The target is a DUF1795 domain-containing protein from Polyangiaceae, or possibly one domain of it: MPFYHTQEAGFDIPAGWTDGSVNMLEYRRPEGLMRLVLARTPEGGKALSALVEARLVEQRRQLPFYELTRRAEALTAGVPSIETVATFREGDQVSYQRSLCLVFKPSFLVLAVHGPVALQADLDAMFEQAVTTLRPRPRGN

The starting design is a 71-residue minibinder: MDGVRVFNVRFLMPDDPENREEEYREFARRFSREYSRRTGDSSAASISKLLLIAASGPEMAAALAALKAEQ

Structure prediction before any mutation:
Amino acid sequence: MPFYHTQEAGFDIPAGWTDGSVNMLEYRRPEGLMRLVLARTPEGGKALSALVEARLVEQRRQLPFYELTRRAEALTAGVPSIETVATFREGDQVSYQRSLCLVFKPSFLVLAVHGPVALQADLDAMFEQAVTTLRPRPRGN
Amino acid sequence: MDGVRVFNVRFLMPDDPENREEEYREFARRFSREYSRRTGDSSAASISKLLLIAASGPEMAAALAALKAEQ
């Protein structure tokens, strides 16, 4: 019986169920909203690179003037990861997105920051603090 | 007067492949409603972009695309 953790408690869930929850922290600045997001979907037996490329295809299709400016492979907490950096338009402003993608079976995880490009330095600082302190929980508890 | 906000929208996906796409769509609707309710921001375009930024796999991205087409 798999054990599921929330911030407040833990409990058993049925086998075969997966967590697709979204966690988002928003911080208001005069330039706009800064966000830190953690999202997860089933990895579905797919390689990390295939999952990332599928995500990039959809973001390119959906986000106005999407420009991928960096894609890099790395290790995060000893686990293979892919980092992407992109910009896109939101109304009159250009938004900055920096994402870390990795597989912790059974999940494909994305940890991302998002906000106005004018706040890129602050967004990078927030991203780097989250990534360097990231500690995966062992599966099965 | 809003400052720092925390959103945790839980979505536990049952092992039900026949309803998987509809479950992702219902999650996207719920996320949008919760975000609008808590922030006072009802902009569907902004909420859709947030969900795309959060989208972490092709099933979620497909559900978000289908939801945008409904709006």

At the site, the binder's two strands pair with the target's backbone between T18 and E26. Its first helix covers target V22 and M24, while its second reaches target R35, F88, E90 and H114 and the helix bearing R55, E58 and Q59. All substitutions are in the binder. Every structure and binding effect described here is computed, not measured.

## Variant 1

The substitutions are G to H at position 3, V to Y at position 4 and K to N at position 68. G3 grazes target E26 and R28, V4 rests on target Y27, and K68 has no lasting contact. Predicted binding is essentially unchanged, and the starting design stays. H3 pairs with the backbone of target R28, and both H3 and Y4 touch Y27, so this edge appears to accept larger rings without rewarding them.

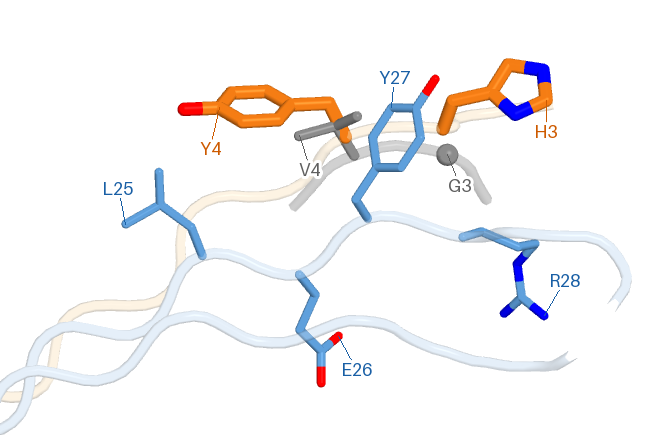
G to H at position 3 and V to Y at position 4 near target Y27 and R28, with old side chains gray, new ones orange and target residues blue. The close-ups each come from a single predicted structure, whose polar contacts are dashed; the text counts only contacts that most of the models share.

## Variant 2

A to S at position 61 alters a third-helix residue lying against target E58. The substitution is computed to be favorable and is carried forward. S61 hydrogen-bonds to E58, suggesting that a small hydroxyl suits this carboxylate better than a methyl group does.

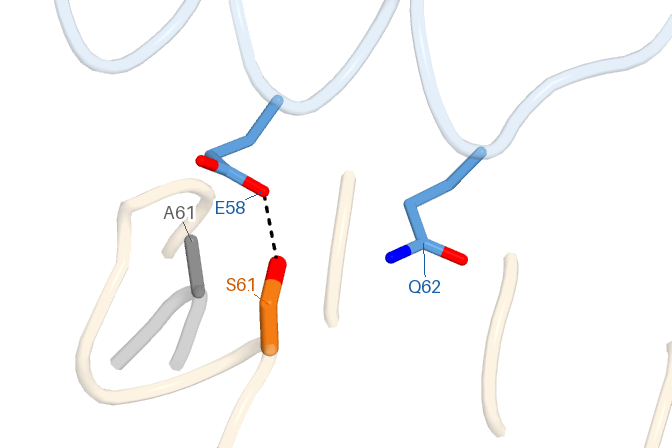
A to S at position 61, with target E58 and Q62.

## Variant 3

This variant combines R to K at position 10, M to I at position 13 and I to N at position 53. R10 forms a salt bridge with target E8, M13 pairs with target T18 and touches P42, and I53 packs against target H114. It ranks far lower than the best design so far. I13 keeps the pairing, but K10 loses the salt bridge, and N53 trades H114 for hydrogen bonds to target Q59 and Q97. Either loss could be responsible.

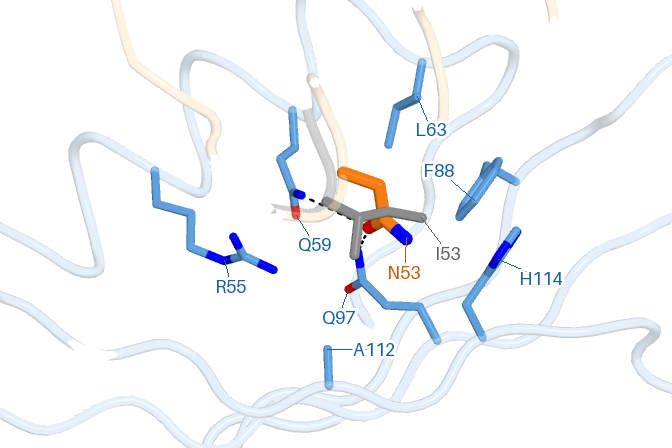
I to N at position 53, with target R55, Q59, F88, Q97 and H114.

## Variant 4

G to D at position 3 affects a residue that now pairs with the backbone of target R28. The variant ranks about level and is not kept. D3 retains the pairing and leans on R28 without forming a salt bridge, which may explain why the charge adds nothing.

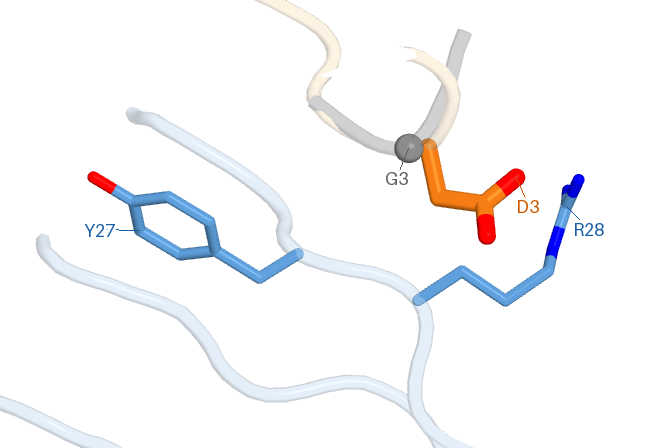
G to D at position 3, with target Y27 and R28.

## Variant 5

The substitutions are F to L at position 27, S to E at position 46 and G to S at position 57. F27 covers target V22, S46 makes no stable contact, and G57 brushes target A54 and E58. Predicted binding is improved, and all three are carried forward. L27 still covers V22, S57 remains peripheral, and E46 forms a salt bridge with target R35 despite the nearby acidic E90. The bridge is a plausible cause, although it is not tested alone.

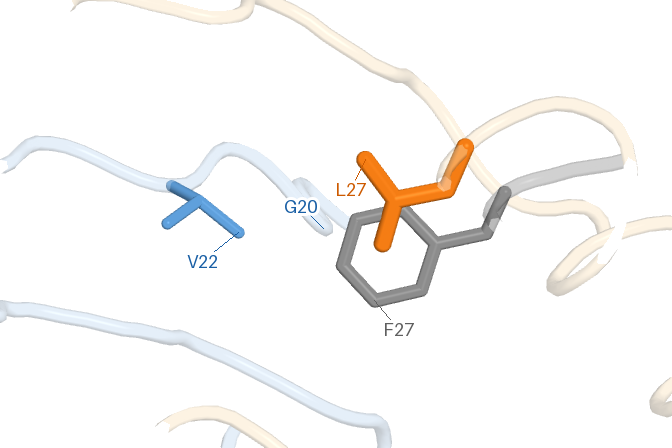
F to L at position 27, with target G20 and V22.

## Variant 6

K to F at position 49 replaces a lysine that lies along target F88 and H114 and forms a salt bridge with E90, close to the positive R35. The result is expected to be a weaker binder and is set aside. F49 touches target L63, F88 and E90 but cannot pair with a charge. Losing the bridge and the H114 contact probably outweighs any relief of repulsion from R35.

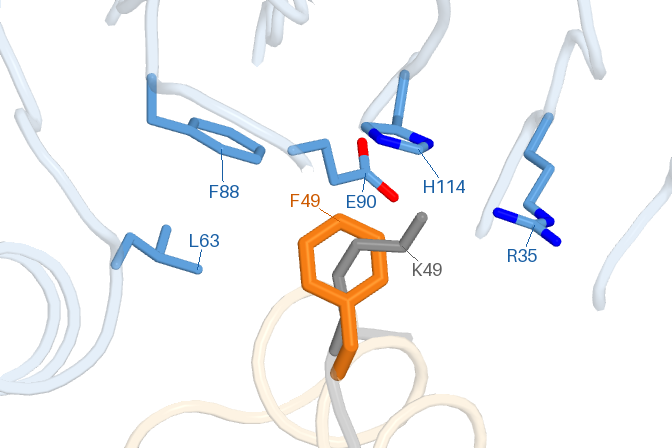
K to F at position 49, with target R35, L63, F88, E90 and H114.

## Variant 7

This variant has R to G at position 5, F to Y at position 31 and P to D at position 58. R5 pairs with the backbone of target E26, F31 covers target V22 and M24, and P58 grazes target E58. It ranks far lower, and no reliable bound structure emerges. Glycine may loosen the strand, or the new hydroxyl may suit the nonpolar patch poorly, but there are no contacts to check.

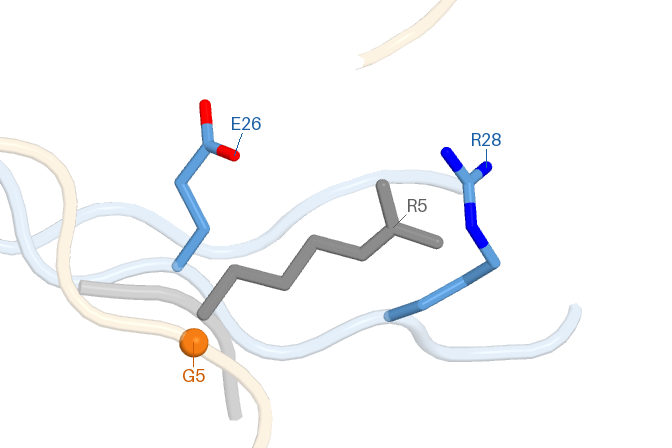
R to G at position 5, with target E26 and R28.

## Variant 8

I to A at position 53 shortens a side chain packed against target Q97 and H114. Predicted binding is sharply reduced. A53 keeps its backbone hydrogen bond to target R55 but loses the packing. Together with the asparagine in variant 3, this suggests that the pocket needs nonpolar bulk.

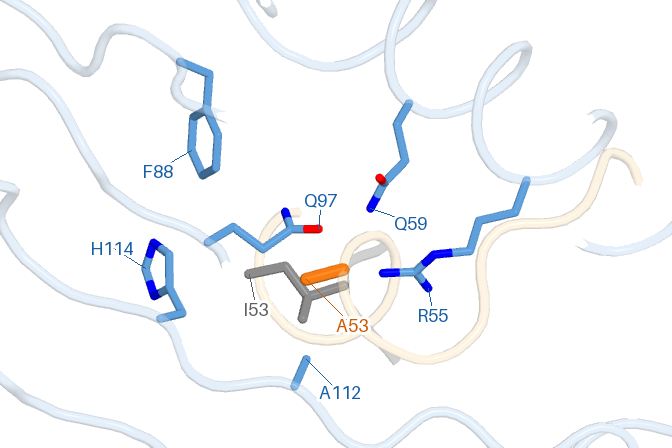
I to A at position 53, with target R55, F88, Q97 and H114.

## Variant 9

Here the substitutions are P to I at position 14, Y to E at position 35 and K to R at position 49. P14 sits on target W17, Y35 touches target M24 and hydrogen-bonds to E26 and R35, and K49 bridges to target E90. The combination is computed to be strongly unfavorable, and the binder cannot be placed with confidence. E35 would put an acid beside target E26, one possible cause among the three.

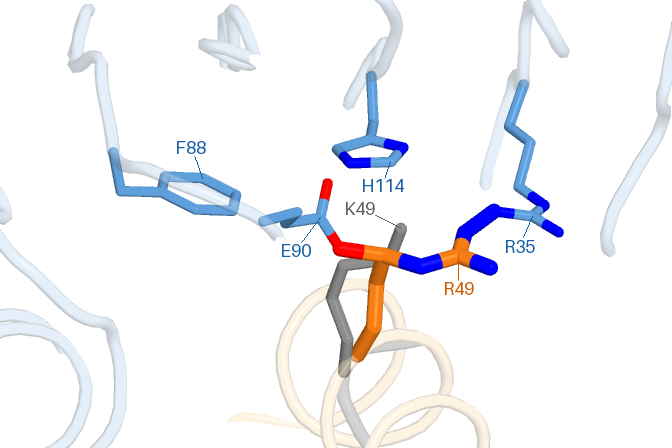
K to R at position 49, with target R35, F88, E90 and H114.

## Variant 10

The variant combines F to S at position 11, Y to M at position 24 and S to H at position 56. F11 bonds through its backbone to target G20 and S21, Y24 touches target T41, and S56 lies against target R55 and E58 and hydrogen-bonds to Q59. A much weaker binder is expected. M24 of the binder loses T41, while H56 gives up Q59 and touches target R55 and F108. Removing two aromatic rings may also disturb the binder's own packing.

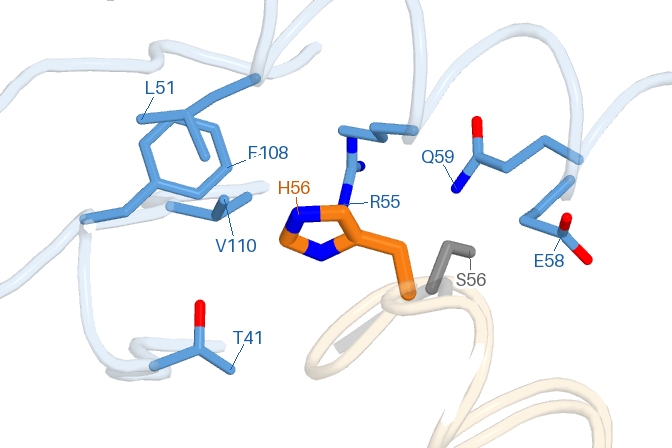
S to H at position 56, with target R55, E58, Q59 and F108.

## Variant 11

The substitutions are R to N at position 5, F to H at position 7 and Y to P at position 24. R5 and F7 pair with target E26 and M24, respectively, F7 also packs against both, and Y24 touches target T41. Predicted binding is greatly reduced, with no dependable model of the complex. Proline could break the first helix, and the more polar H7 could suit target M24 poorly.

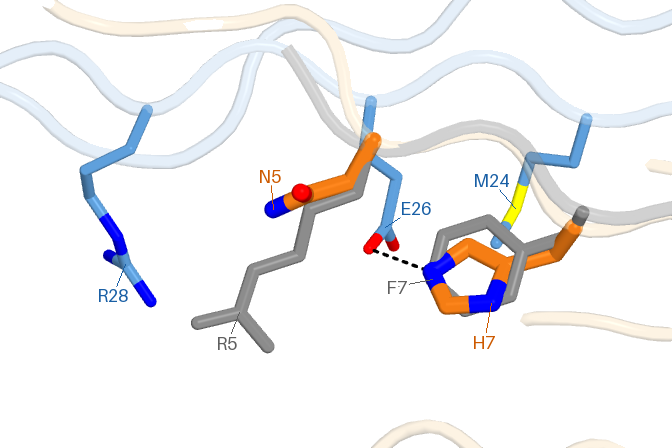
R to N at position 5 and F to H at position 7, with target M24, E26 and R28.

## Variant 12

This variant carries D to G at position 15, K to Y at position 49 and L to I at position 52. D15 pairs with target G16, K49 bridges to target E90, and L52 touches target Q62 and bonds through its backbone to Q59. It ranks far below the best design so far, and its placement is uncertain. Tyrosine cannot supply the salt bridge, but the other substitutions may share the cost.

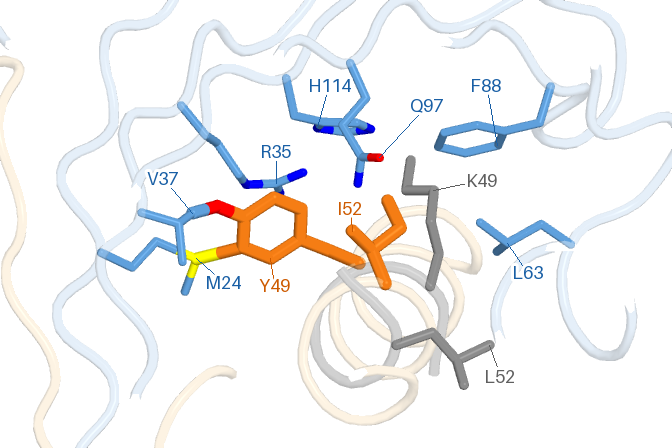
K to Y at position 49 and L to I at position 52, with target R35, L63, F88 and H114.

## Variant 13

The substitutions are L to V at position 50, A to I at position 55 and S to G at position 56. L50 packs against target M24 and R35, A55 grazes target T41 and R55, and S56 hydrogen-bonds to target Q59. Predicted binding is greatly improved, and all three are carried forward. V50 keeps the same partners, I55 packs against T41, and G56 only skims the target helix. Added nonpolar contact and a more pliable loop may both help, but their shares are unknown.

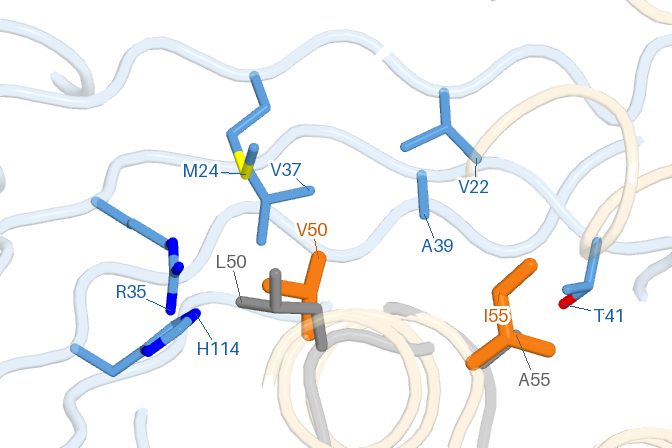
L to V at position 50 and A to I at position 55, with target M24, R35, V37 and T41.

## Variant 14

Y to F at position 24 removes the hydroxyl from a ring that now only brushes target T41 and P42. The substitution is computed to be strongly unfavorable. F24 gains packing against T41, while binder M13 and D15 lose theirs against target T18. These small shifts do not readily explain so large an effect.

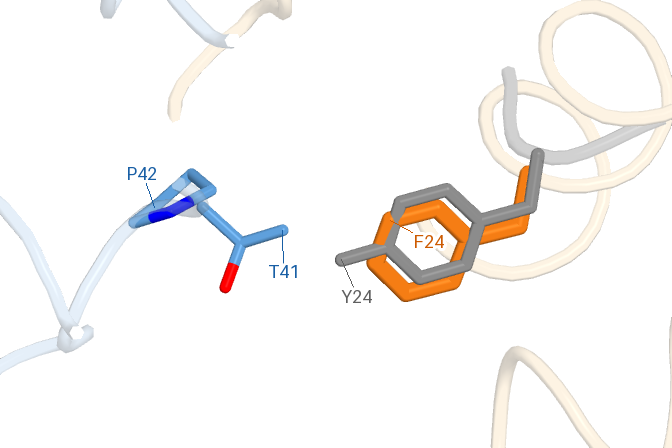
Y to F at position 24, with target T41 and P42.

## Variant 15

N to T at position 8 alters a strand residue that hydrogen-bonds to target N23. The variant ranks far lower. T8 still bonds to N23, but binder F11 loses its backbone bonds to target S21. The branched side chain may therefore shift the way the strand and adjoining loop sit.

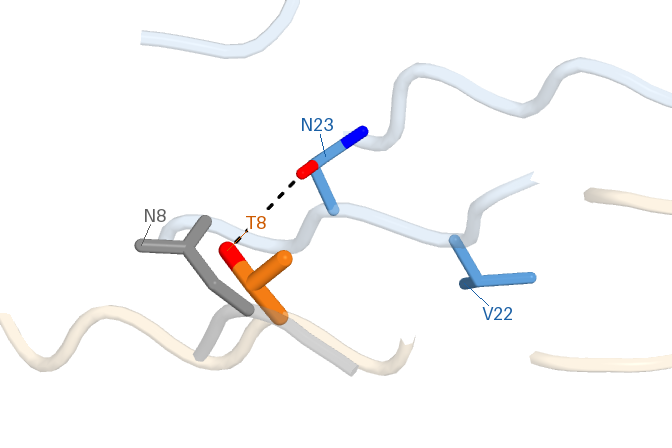
N to T at position 8, with target V22 and N23.

## Variant 16

This variant combines N to T at position 8, R to K at position 25 and K to F at position 49. N8 bonds to target N23, R25 has no persistent contact, and K49 bridges to target E90. It is expected to be a much weaker binder. T8 keeps its hydrogen bond, and F49 touches target L63, P64 and F88 but loses the bridge. Both are unfavorable alone, so they probably account for the decline.

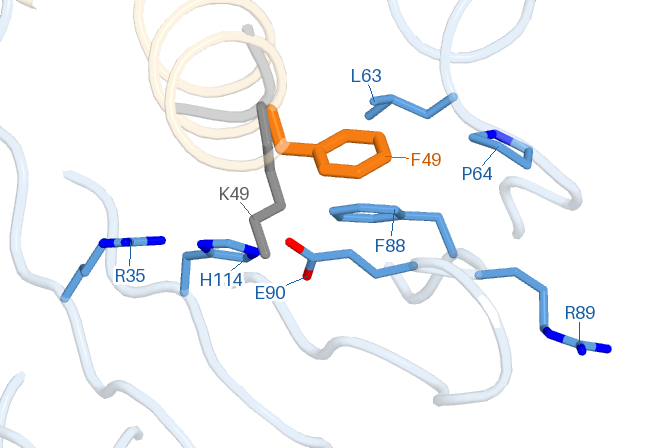
K to F at position 49, with target L63, P64, F88 and E90.

## The resulting design

The best design overall is variant 13, which also carries the substitutions of variants 2 and 5. It ranks far higher than the starting design, and its interface is predicted with confidence.

Its sequence is: MDGVRVFNVRFLMPDDPENREEEYRELARRFSREYSRRTGDSSAAEISKVLLIAIGSPEMSAALAALKAEQ

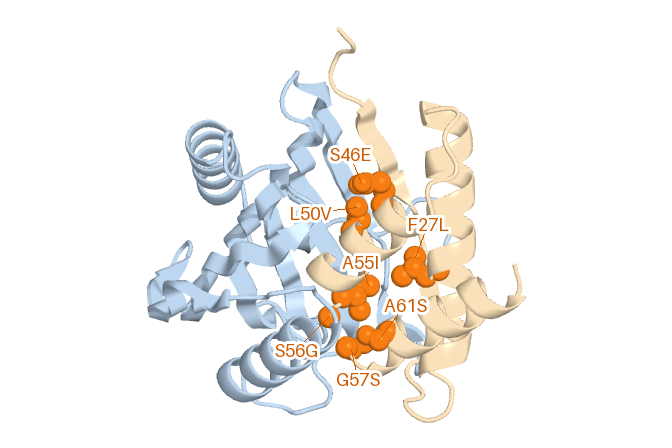
The whole final complex, with the target pale blue, the binder pale orange and side chains that differ from the start as orange spheres.

The predictions favor a binder that pairs its backbone along target G16 to E26 and covers target V22 and M24 with nonpolar side chains, here F7, L27, F31 and V50, alongside Y35. Single substitutions support isoleucine at position 53 against target F88, Q97 and H114, lysine at 49 for target E90, and serine at 61 for target E58. They also support keeping N8 and Y24, for less clear reasons. Binder E46 opposite target R35, and I55 against target T41 followed by G56, are favored only as parts of combinations. Positions 3 and 4 appear tolerant. The predictions argue against a small or polar residue at 53, an aromatic ring at 49, threonine at 8 and phenylalanine at 24, even though those last two look like conservative substitutions.